Nanobody design against a DUF6301 family protein

The target is a DUF6301 family protein from Buchananella hordeovulneris.

Target sequence: MSDFRALSPERALEIIQAWINVSWPLSSAQAESIATDLGWVADKKTPGVYISEMADGNDGDCIVSSENNFIYWVNFPLSTLAEEEERRLSRPTIISLVSRIEESLIAQYGEPERLEDSGGFKTDEWILRSGASFYIGYDELVVDVSVSSPTLTELMNDPTSDPNPDEEL

Starting nanobody, numbered sequentially rather than by an antibody scheme: EVQLVESGGGLVQPGRSLTLSCAASGFTSSINNAGWYRQAPGKQRELVAAIIRKVPFYADSVKGRFTISRDNAKNSIYLQMNSLRPEDTALYYCAAKSPRDANKLYWGQGTQVTVSS

The predicted pose of the binder on its target:
């Protein structure tokens, strides 16, 4: 029996929409309400970390990052992480999930920018009218989502904000 | 198999500096969230600094005094702590997450920083 699990397309869209259909700047208090309404359980050790239905036990799998009580980044899984031996089951599940949720997101927000790294990890990213952005990141073993505030989105695209500008290549 | 190992903590006088290091191993993809948290006795962990998608963020209490940086070649995350104050006394933890490890934020065991006369 496989340990791999993924959210339904309907639940995945519910969570994504909850984090992208917000007014920016988003306060920590507003973000806490969103997380609670989604049924995420606050990690008792670390504010801003939550446990979703995709978590492995009590380990926090959702991150709501703030600066000065305003949110700049939210990250959460849409699936568990499959083992390599589970790829034959996880791959079609992930492809179907991403296809289903992206059909809805494309109808609403247009086509994403699509990138793939050298290891085959795909990132489909939208920039919203608010200036916020989000992406769906996936491969054959896992799916996650990141939402970036308008401020973080602007800074990610400004080369002068990189603390280690010569770091990658 | 993922491991984060902190070092560089110690006892220092107010106004002095320390550099914390976090050696990361076992990640199969790029880390997209790396940061330092701290926990003083009787308190919850609080974020000190993070690099999120190449952009640094800081708690207000450390802005201008602390600098987070990252060396991908050494797979390491650093926290330069200048002008240390007694209220910076805490157990400092490294934390990291990557897209391919979506289920879990990984934590080190912590390194103690004590600032006192």
């Amino acid at each position: 029996m496989s340990d791999f699990r993924a959210l339904s397309p309907e639940r995945a869209l519910e969570i994504i929409q909850a984090w992208i259909n917000v007014s920016w700047p988003l306060s920590s208090a507003q973000a806490e309400s969103i997380a609670t309404d989604l049924g995420w359980v606050a990690d008792k050790k670390t504010p801003g970390v939550y446990i979703s239905e995709m978590a492995d036990g009590n380990d926090g799998d959702c991150i709501v990052s703030s600066e000065n009580n305003f949110i700049y980044w939210v990250n959460f899984p849409l699936s568990t992480l499959a083992e390599e031996e589970e790829r034959r089951l996880s791959r079609p599940t992930i492809i179907s999930l991403v296809s289903r949720i992206e059909e809805s997101l494309i109808a609403q927000y247009g086509e994403p920018e699509r990138l793939e790294d050298s290891g085959g990890f795909k990132t489909d990213e939208w920039i919203l009218r608010s200036g916020a952005s989000f992406y769906i990141g996936y491969d054959e073993l896992v799916v996650d989502v990141s939402v970036s505030s308008p401020t973080l989105t602007e800074l990610m695209n400004d080369p002068t904000s990189d603390p280690n500008p010569d770091e990658e290549l | 198999e993922v491991q984060l190992v902190e070092s560089g903590g110690g006892l220092v006088q107010p106004g002095r500096s320390l550099t914390l290091s976090c050696a990361a191993s076992g990640f199969t993809s790029s880390i997209n969230n790396a940061g330092w948290y701290r926990q003083a006795p009787g308190k919850q962990r609080e974020l000190v600094a993070a690099i999120i998608r190449k952009v640094p963020f800081y708690a207000d209490s450390v802005k201008g005094r602390f600098t987070i940086s990252r060396d991908n070649a050494k797979n390491s995350i650093y926290l330069q702590m200048n002008s240390l104050r007694p209220e910076d006394t805490a157990l400092y933890y490294c934390a990291a997450k990557s897209p391919r490890d979506a289920n879990k934020l990984y934590w080190g065991q912590g390194t103690q920083v004590t600032v006192s006369s």

The structures and binding outcomes described here are all computed predictions, not measurements.

Trial 1, R100K in CDR3, is predicted to leave binding about the same. Lysine keeps arginine's salt bridge to target D139 and its contact with F121, losing a seemingly dispensable hydrogen bond to the G119 backbone. The binder keeps R100.

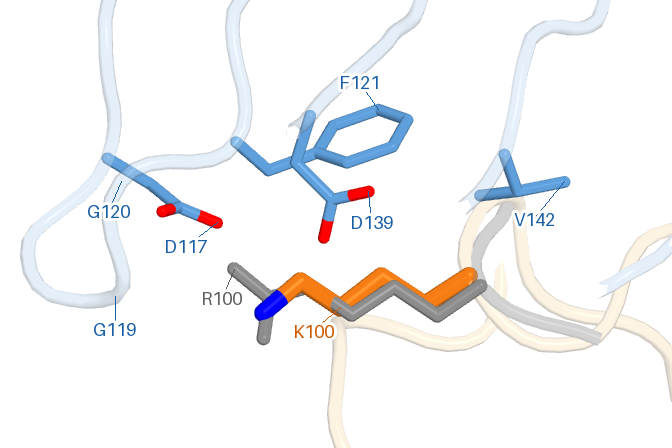
R100K, with the old side chain gray, the new one orange and target residues, including G119, F121 and D139, blue. Throughout, dashed lines are the polar contacts of just the one model drawn; the text counts only contacts that most of the models share.

In trial 2, P56L in CDR2 is predicted to weaken binding. Proline rests against target P163, whereas leucine finds no lasting partner, and the backbone of binder Y58 loses its hydrogen bond to target E67. The rigid ring may both supply contact and shape the loop. P56 stays.

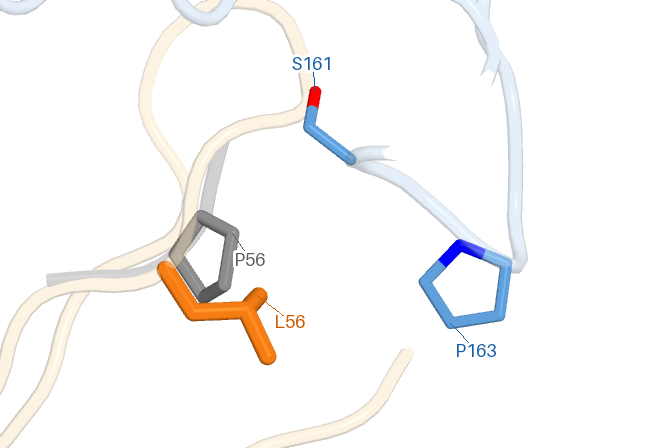
P56L beside target S161 and P163.

Trial 3 makes F57M in CDR2, with little change in predicted binding. Methionine still lies against target E67 and Y72 but no longer reaches L152, which suggests that an aromatic ring is optional here. The replacement is not adopted.

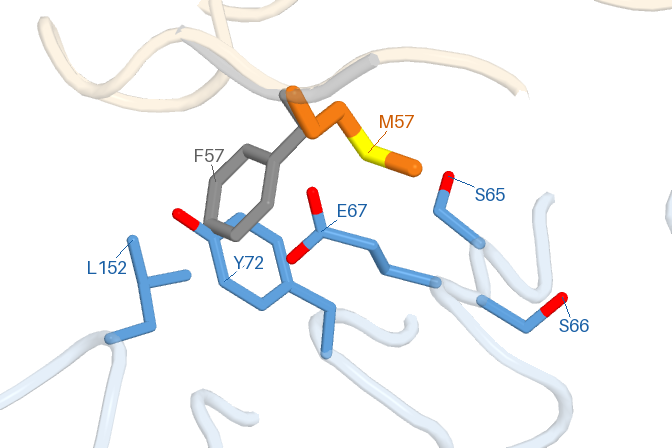
F57M with target E67, Y72 and L152.

Trial 4 combines I52P/F57N/R100G/L105I and is predicted to weaken binding. In CDR2, P52 retains contact with target Y72 and W73, while N57 hydrogen-bonds to target E67 and Y72. In CDR3, I105 preserves the backbone bond to target G60, but G100 gives up the salt bridge to target D139 and only grazes F121. That loss may contribute, though the effects cannot be separated. The set is dropped.

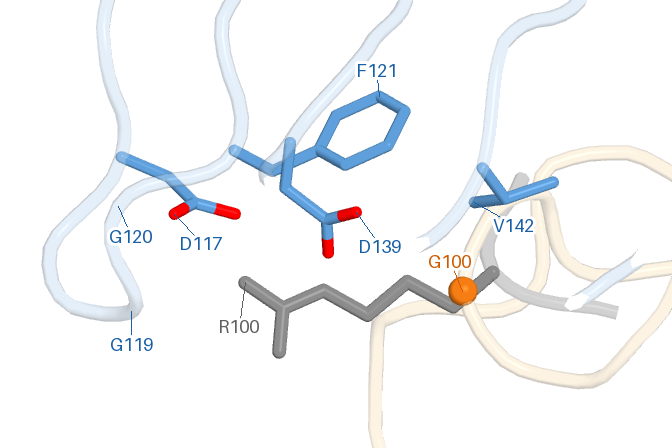
R100G with target G119, F121, D139 and V142.

N103W in CDR3, trial 5, is predicted to weaken binding greatly. Asparagine hydrogen-bonds to the target backbone at M54, S79 and L81; tryptophan trades those bonds for packing against target D56 and L81. Its bulky ring probably fits poorly where a small amide can approach the backbone. N103 stays.

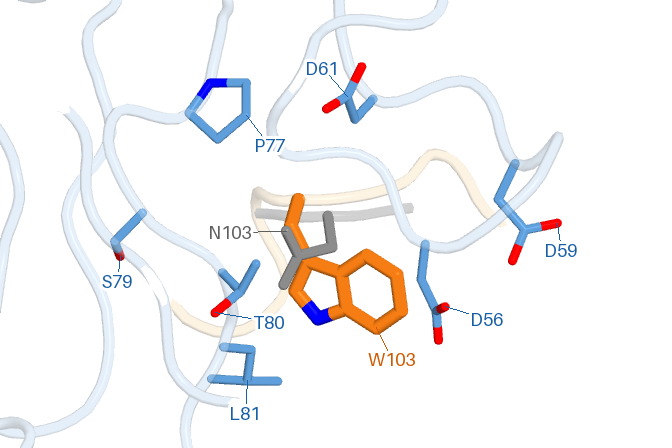
N103W among target D56, S79, T80 and L81.

For trial 6, N32I/P56W/P99Y/R100T, the prediction is much weaker binding. I32 in CDR1 cannot make asparagine's hydrogen bond to target Y135, and W56 meets target D162 instead of P163. Y99 and T100 still touch target F121, but uncharged threonine loses the salt bridge to D139. Any of these changes could be responsible, and none is kept.

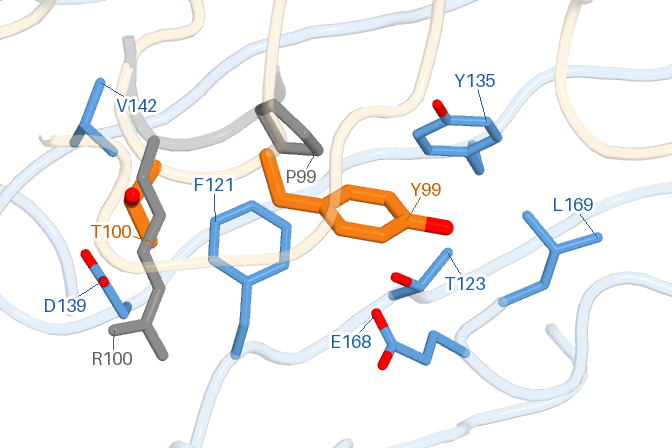
R100T and P99Y near target F121, Y135 and D139.

Trial 7 tests I52P alone, which is predicted to weaken binding. Proline keeps contact with target W73 but loses Y72. It also restricts the backbone and lacks an amide hydrogen, so it may distort CDR2. The starting sequence remains the best design so far.

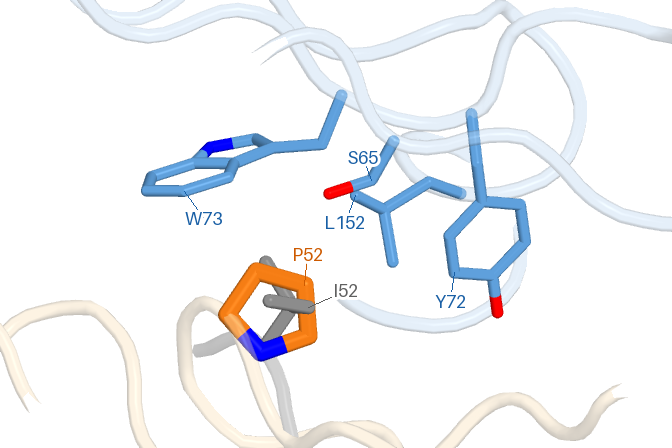
I52P beside target Y72 and W73.

Trial 8 reverses a CDR2 charge with R53E and is predicted to strengthen binding. Arginine's salt bridge to target E125 disappears, but glutamate stays against target Y135 and M156, adds contact with W73 and hydrogen-bonds to Y135. A shorter hydrogen-bond acceptor apparently suits this aromatic patch better than a long cation. R53E is carried forward.

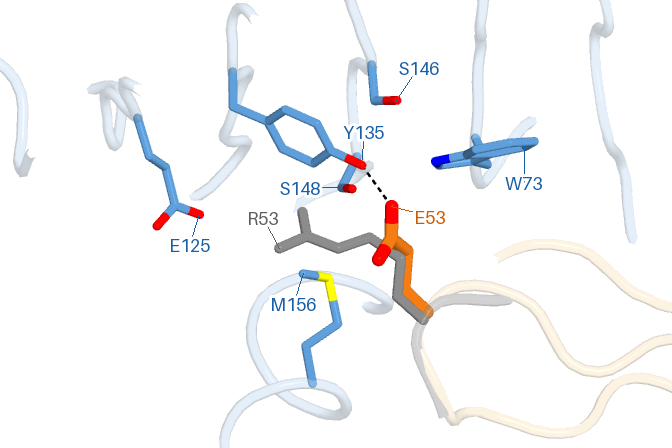
R53E with target W73, E125, Y135 and M156.

In trial 9, I52L/K54T/Y58H/P99R is predicted to weaken binding sharply. L52 and R99 keep their predecessors' aromatic partners, H58 remains marginal to the interface, and T54 loses most of lysine's contact with target D162. Binder N32 also loses its hydrogen bond to target Y135, and binder E53 its packing on target W73 and Y135, suggesting an indirect disturbance of that patch. The set is discarded.

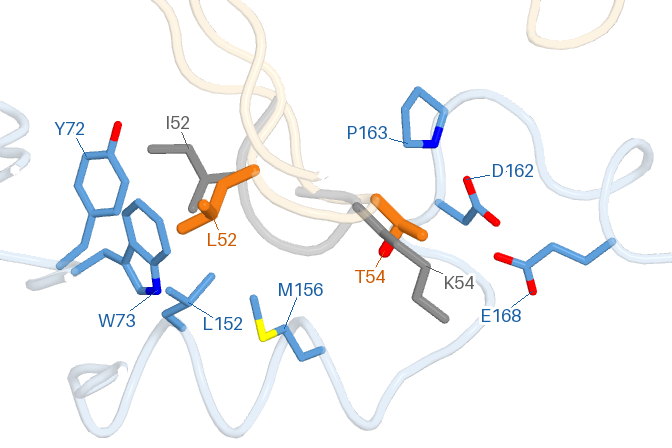
I52L and K54T with target Y72, W73 and D162.

Trial 10, N33L/K54G/F57N/R100K, is predicted to strengthen binding. L33 in CDR1 puts a hydrophobic side chain in place of an amide against target W73. G54 only brushes target D162, N57 keeps just Y72 of phenylalanine's target partners, and K100 holds the salt bridge to target D139. Binder E53 gains a hydrogen bond to target S146. Better nonpolar packing or a more flexible CDR2 could explain the gain, but neither is isolated. All four replacements join the best design so far.

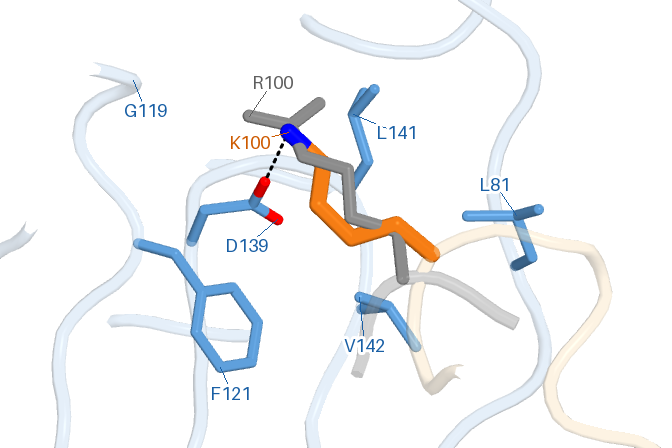
R100K near target L81, F121, D139 and V142.

Trial 11 applies L33N/E53R/N57I/K100R and is predicted to weaken binding. N33 still touches target W73, I57 adds contact with target E67, and R100 again bonds to the backbone of target G119. R53 recovers the salt bridge to target E125 but forfeits glutamate's hydrogen bonds to W73, Y135 and S146. Given trial 8, that reversal probably contributes. Nothing is carried forward.

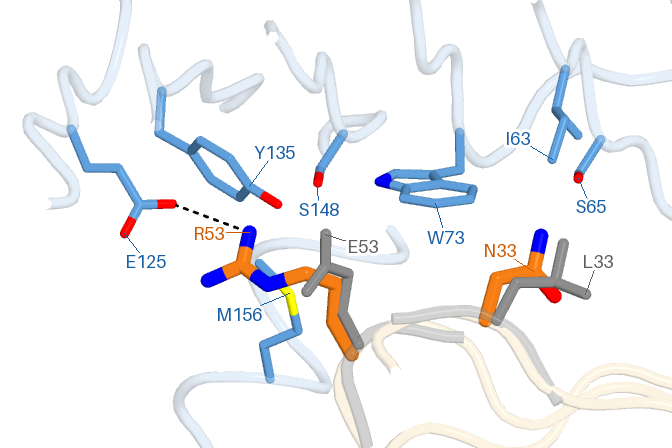
E53R and L33N with target I63, W73, E125 and Y135.

Trial 12 places I52P in the best design so far, where it is predicted to weaken binding greatly. Proline touches target Y72 and W73 as isoleucine does, so its own contacts do not explain the result. Neighbouring binder E53 loses its bond to target S146, and an altered loop shape is again plausible. I52 stays.

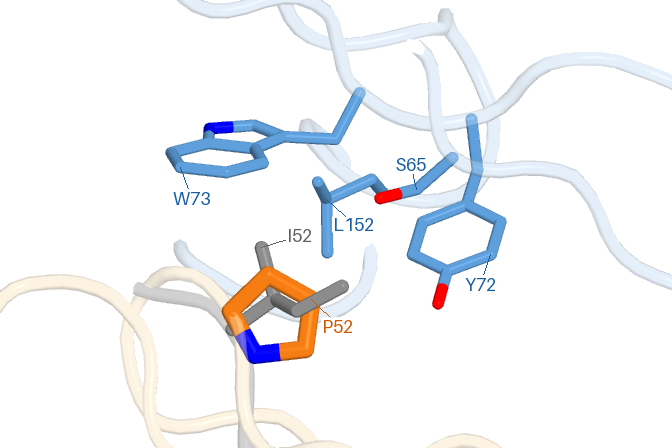
I52P with target S65, Y72, W73 and L152.

With V55I in CDR2, trial 13, predicted binding hardly moves. Both side chains sit against L152, L155 and M156 on a target helix. This hydrophobic patch seems to accommodate the extra carbon without rewarding it, and V55 is retained.

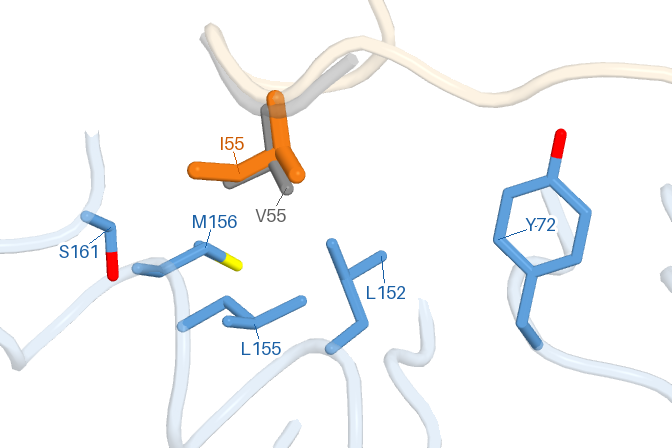
V55I beside target L152, L155 and M156.

Trial 14, D101Q in CDR3, is predicted to strengthen binding. Either residue only skims target L81, so direct contact offers no explanation. Elsewhere, binder K97 gains a salt bridge to target D144 and binder N103 settles against target L81, although some contacts lapse, including that of binder E53 with target S146. Removing a negative charge may help CDR3 sit on this acidic surface. Q101 is carried forward.

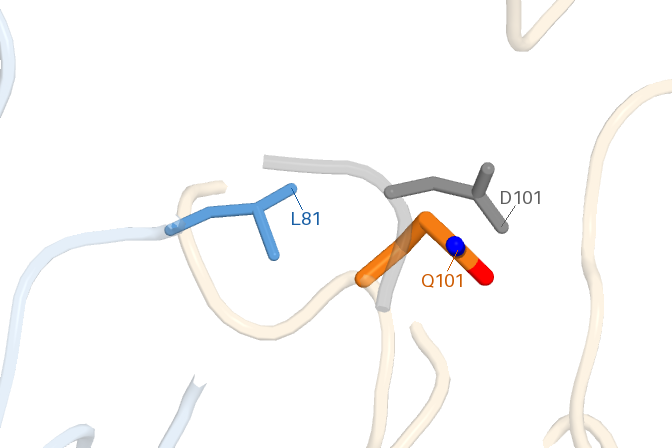
D101Q beside target L81.

In trial 15, K97L in CDR3 is predicted to weaken binding. Leucine preserves packing against target I63 but cannot reproduce lysine's salt bridge to D144 or its hydrogen bonds to N75 and the D61 backbone. The site appears to need the charged tip as well as the hydrocarbon stem. K97 stays.

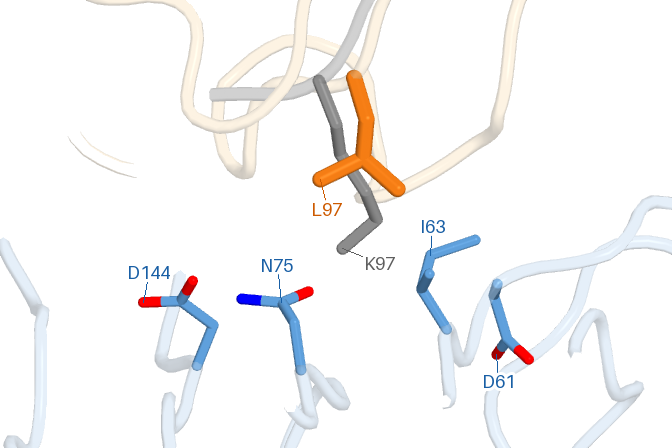
K97L among target D61, I63, N75 and D144.

N57V, trial 16, leaves predicted binding essentially unchanged. Valine keeps asparagine's contact with target Y72 and adds E67. As in trial 3, this CDR2 position looks tolerant of differing chemistry. N57 is retained.

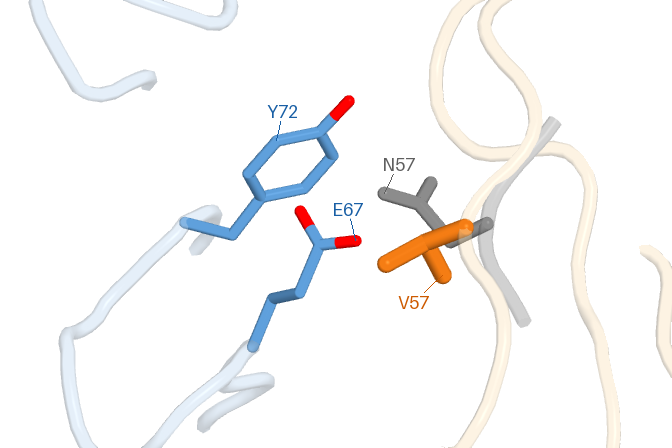
N57V with target E67 and Y72.

Trial 17 isolates P99Y in CDR3 and is predicted neither to strengthen nor to weaken binding appreciably. Tyrosine extends proline's packing on target F121 to Y135, while binder K97 loses its salt bridge to target D144. The changes may offset each other, and P99 stays.

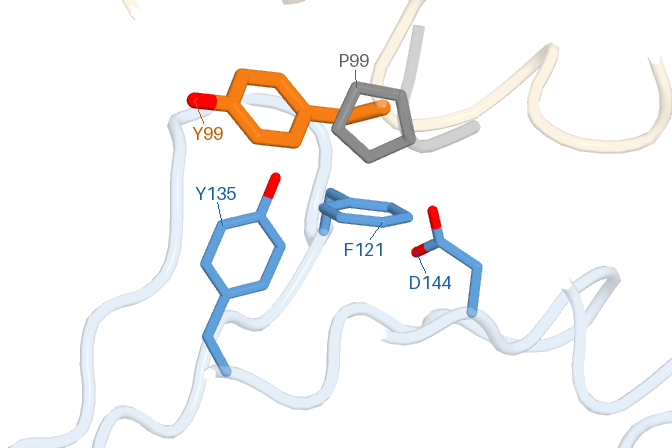
P99Y with target F121, Y135 and D144.

Trial 18 makes K100R, and predicted binding is about the same. Arginine restores the hydrogen bond to the backbone of target G119 and keeps the F121 and D139 contacts. As in trial 1, the two cations seem interchangeable. K100 is kept.

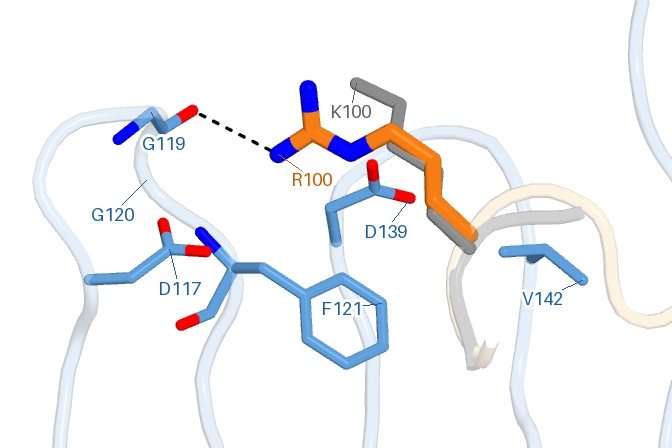
K100R with target G119, F121 and D139.

The best design overall carries N33L/R53E/K54G/F57N/R100K/D101Q. It is predicted to bind far more strongly than the start, with a confidently modelled interface.

Final sequence: EVQLVESGGGLVQPGRSLTLSCAASGFTSSINLAGWYRQAPGKQRELVAAIIEGVPNYADSVKGRFTISRDNAKNSIYLQMNSLRPEDTALYYCAAKSPKQANKLYWGQGTQVTVSS

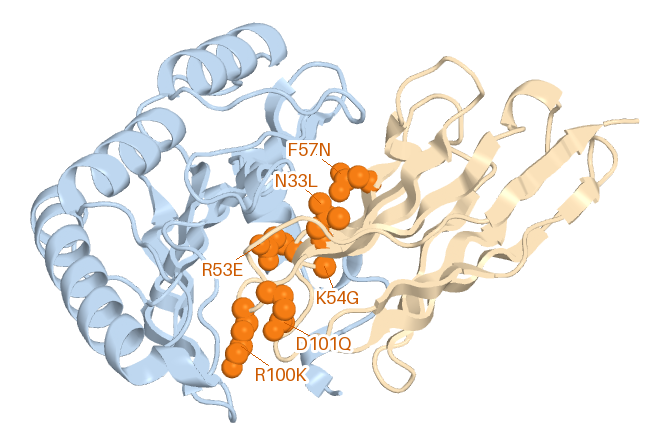
The final complex, with the target pale blue, the binder pale orange and side chains that differ from the start as orange spheres.

The predictions favor a binder that covers target W73 and Y135 with both nonpolar packing and hydrogen bonds. Binder L33 and I52 supply the former, and N32 and E53 the latter, with glutamate preferred to arginine at 53. A branched hydrophobic residue at binder position 55 suits the target helix bearing L152, L155 and M156, and proline at 56 suits target P163. The evidence for binder L33 and G54 comes only from combined replacements.

In CDR3, the predictions favor lysine at 97 for target D61, N75 and D144, lysine or arginine at 100 for target F121 and D139, and neutral glutamine over aspartate at 101. Binder K104 pairs with target D59, binder L105 bonds to the backbone of target G60, and the framework meets the target loop from K44 to P47, though no trial isolates these contacts. Binder positions 57 and 99 allow some variety. The replacements to avoid, each predicted to weaken binding on its own, are proline at 52, leucine at 56 or 97, and tryptophan at 103.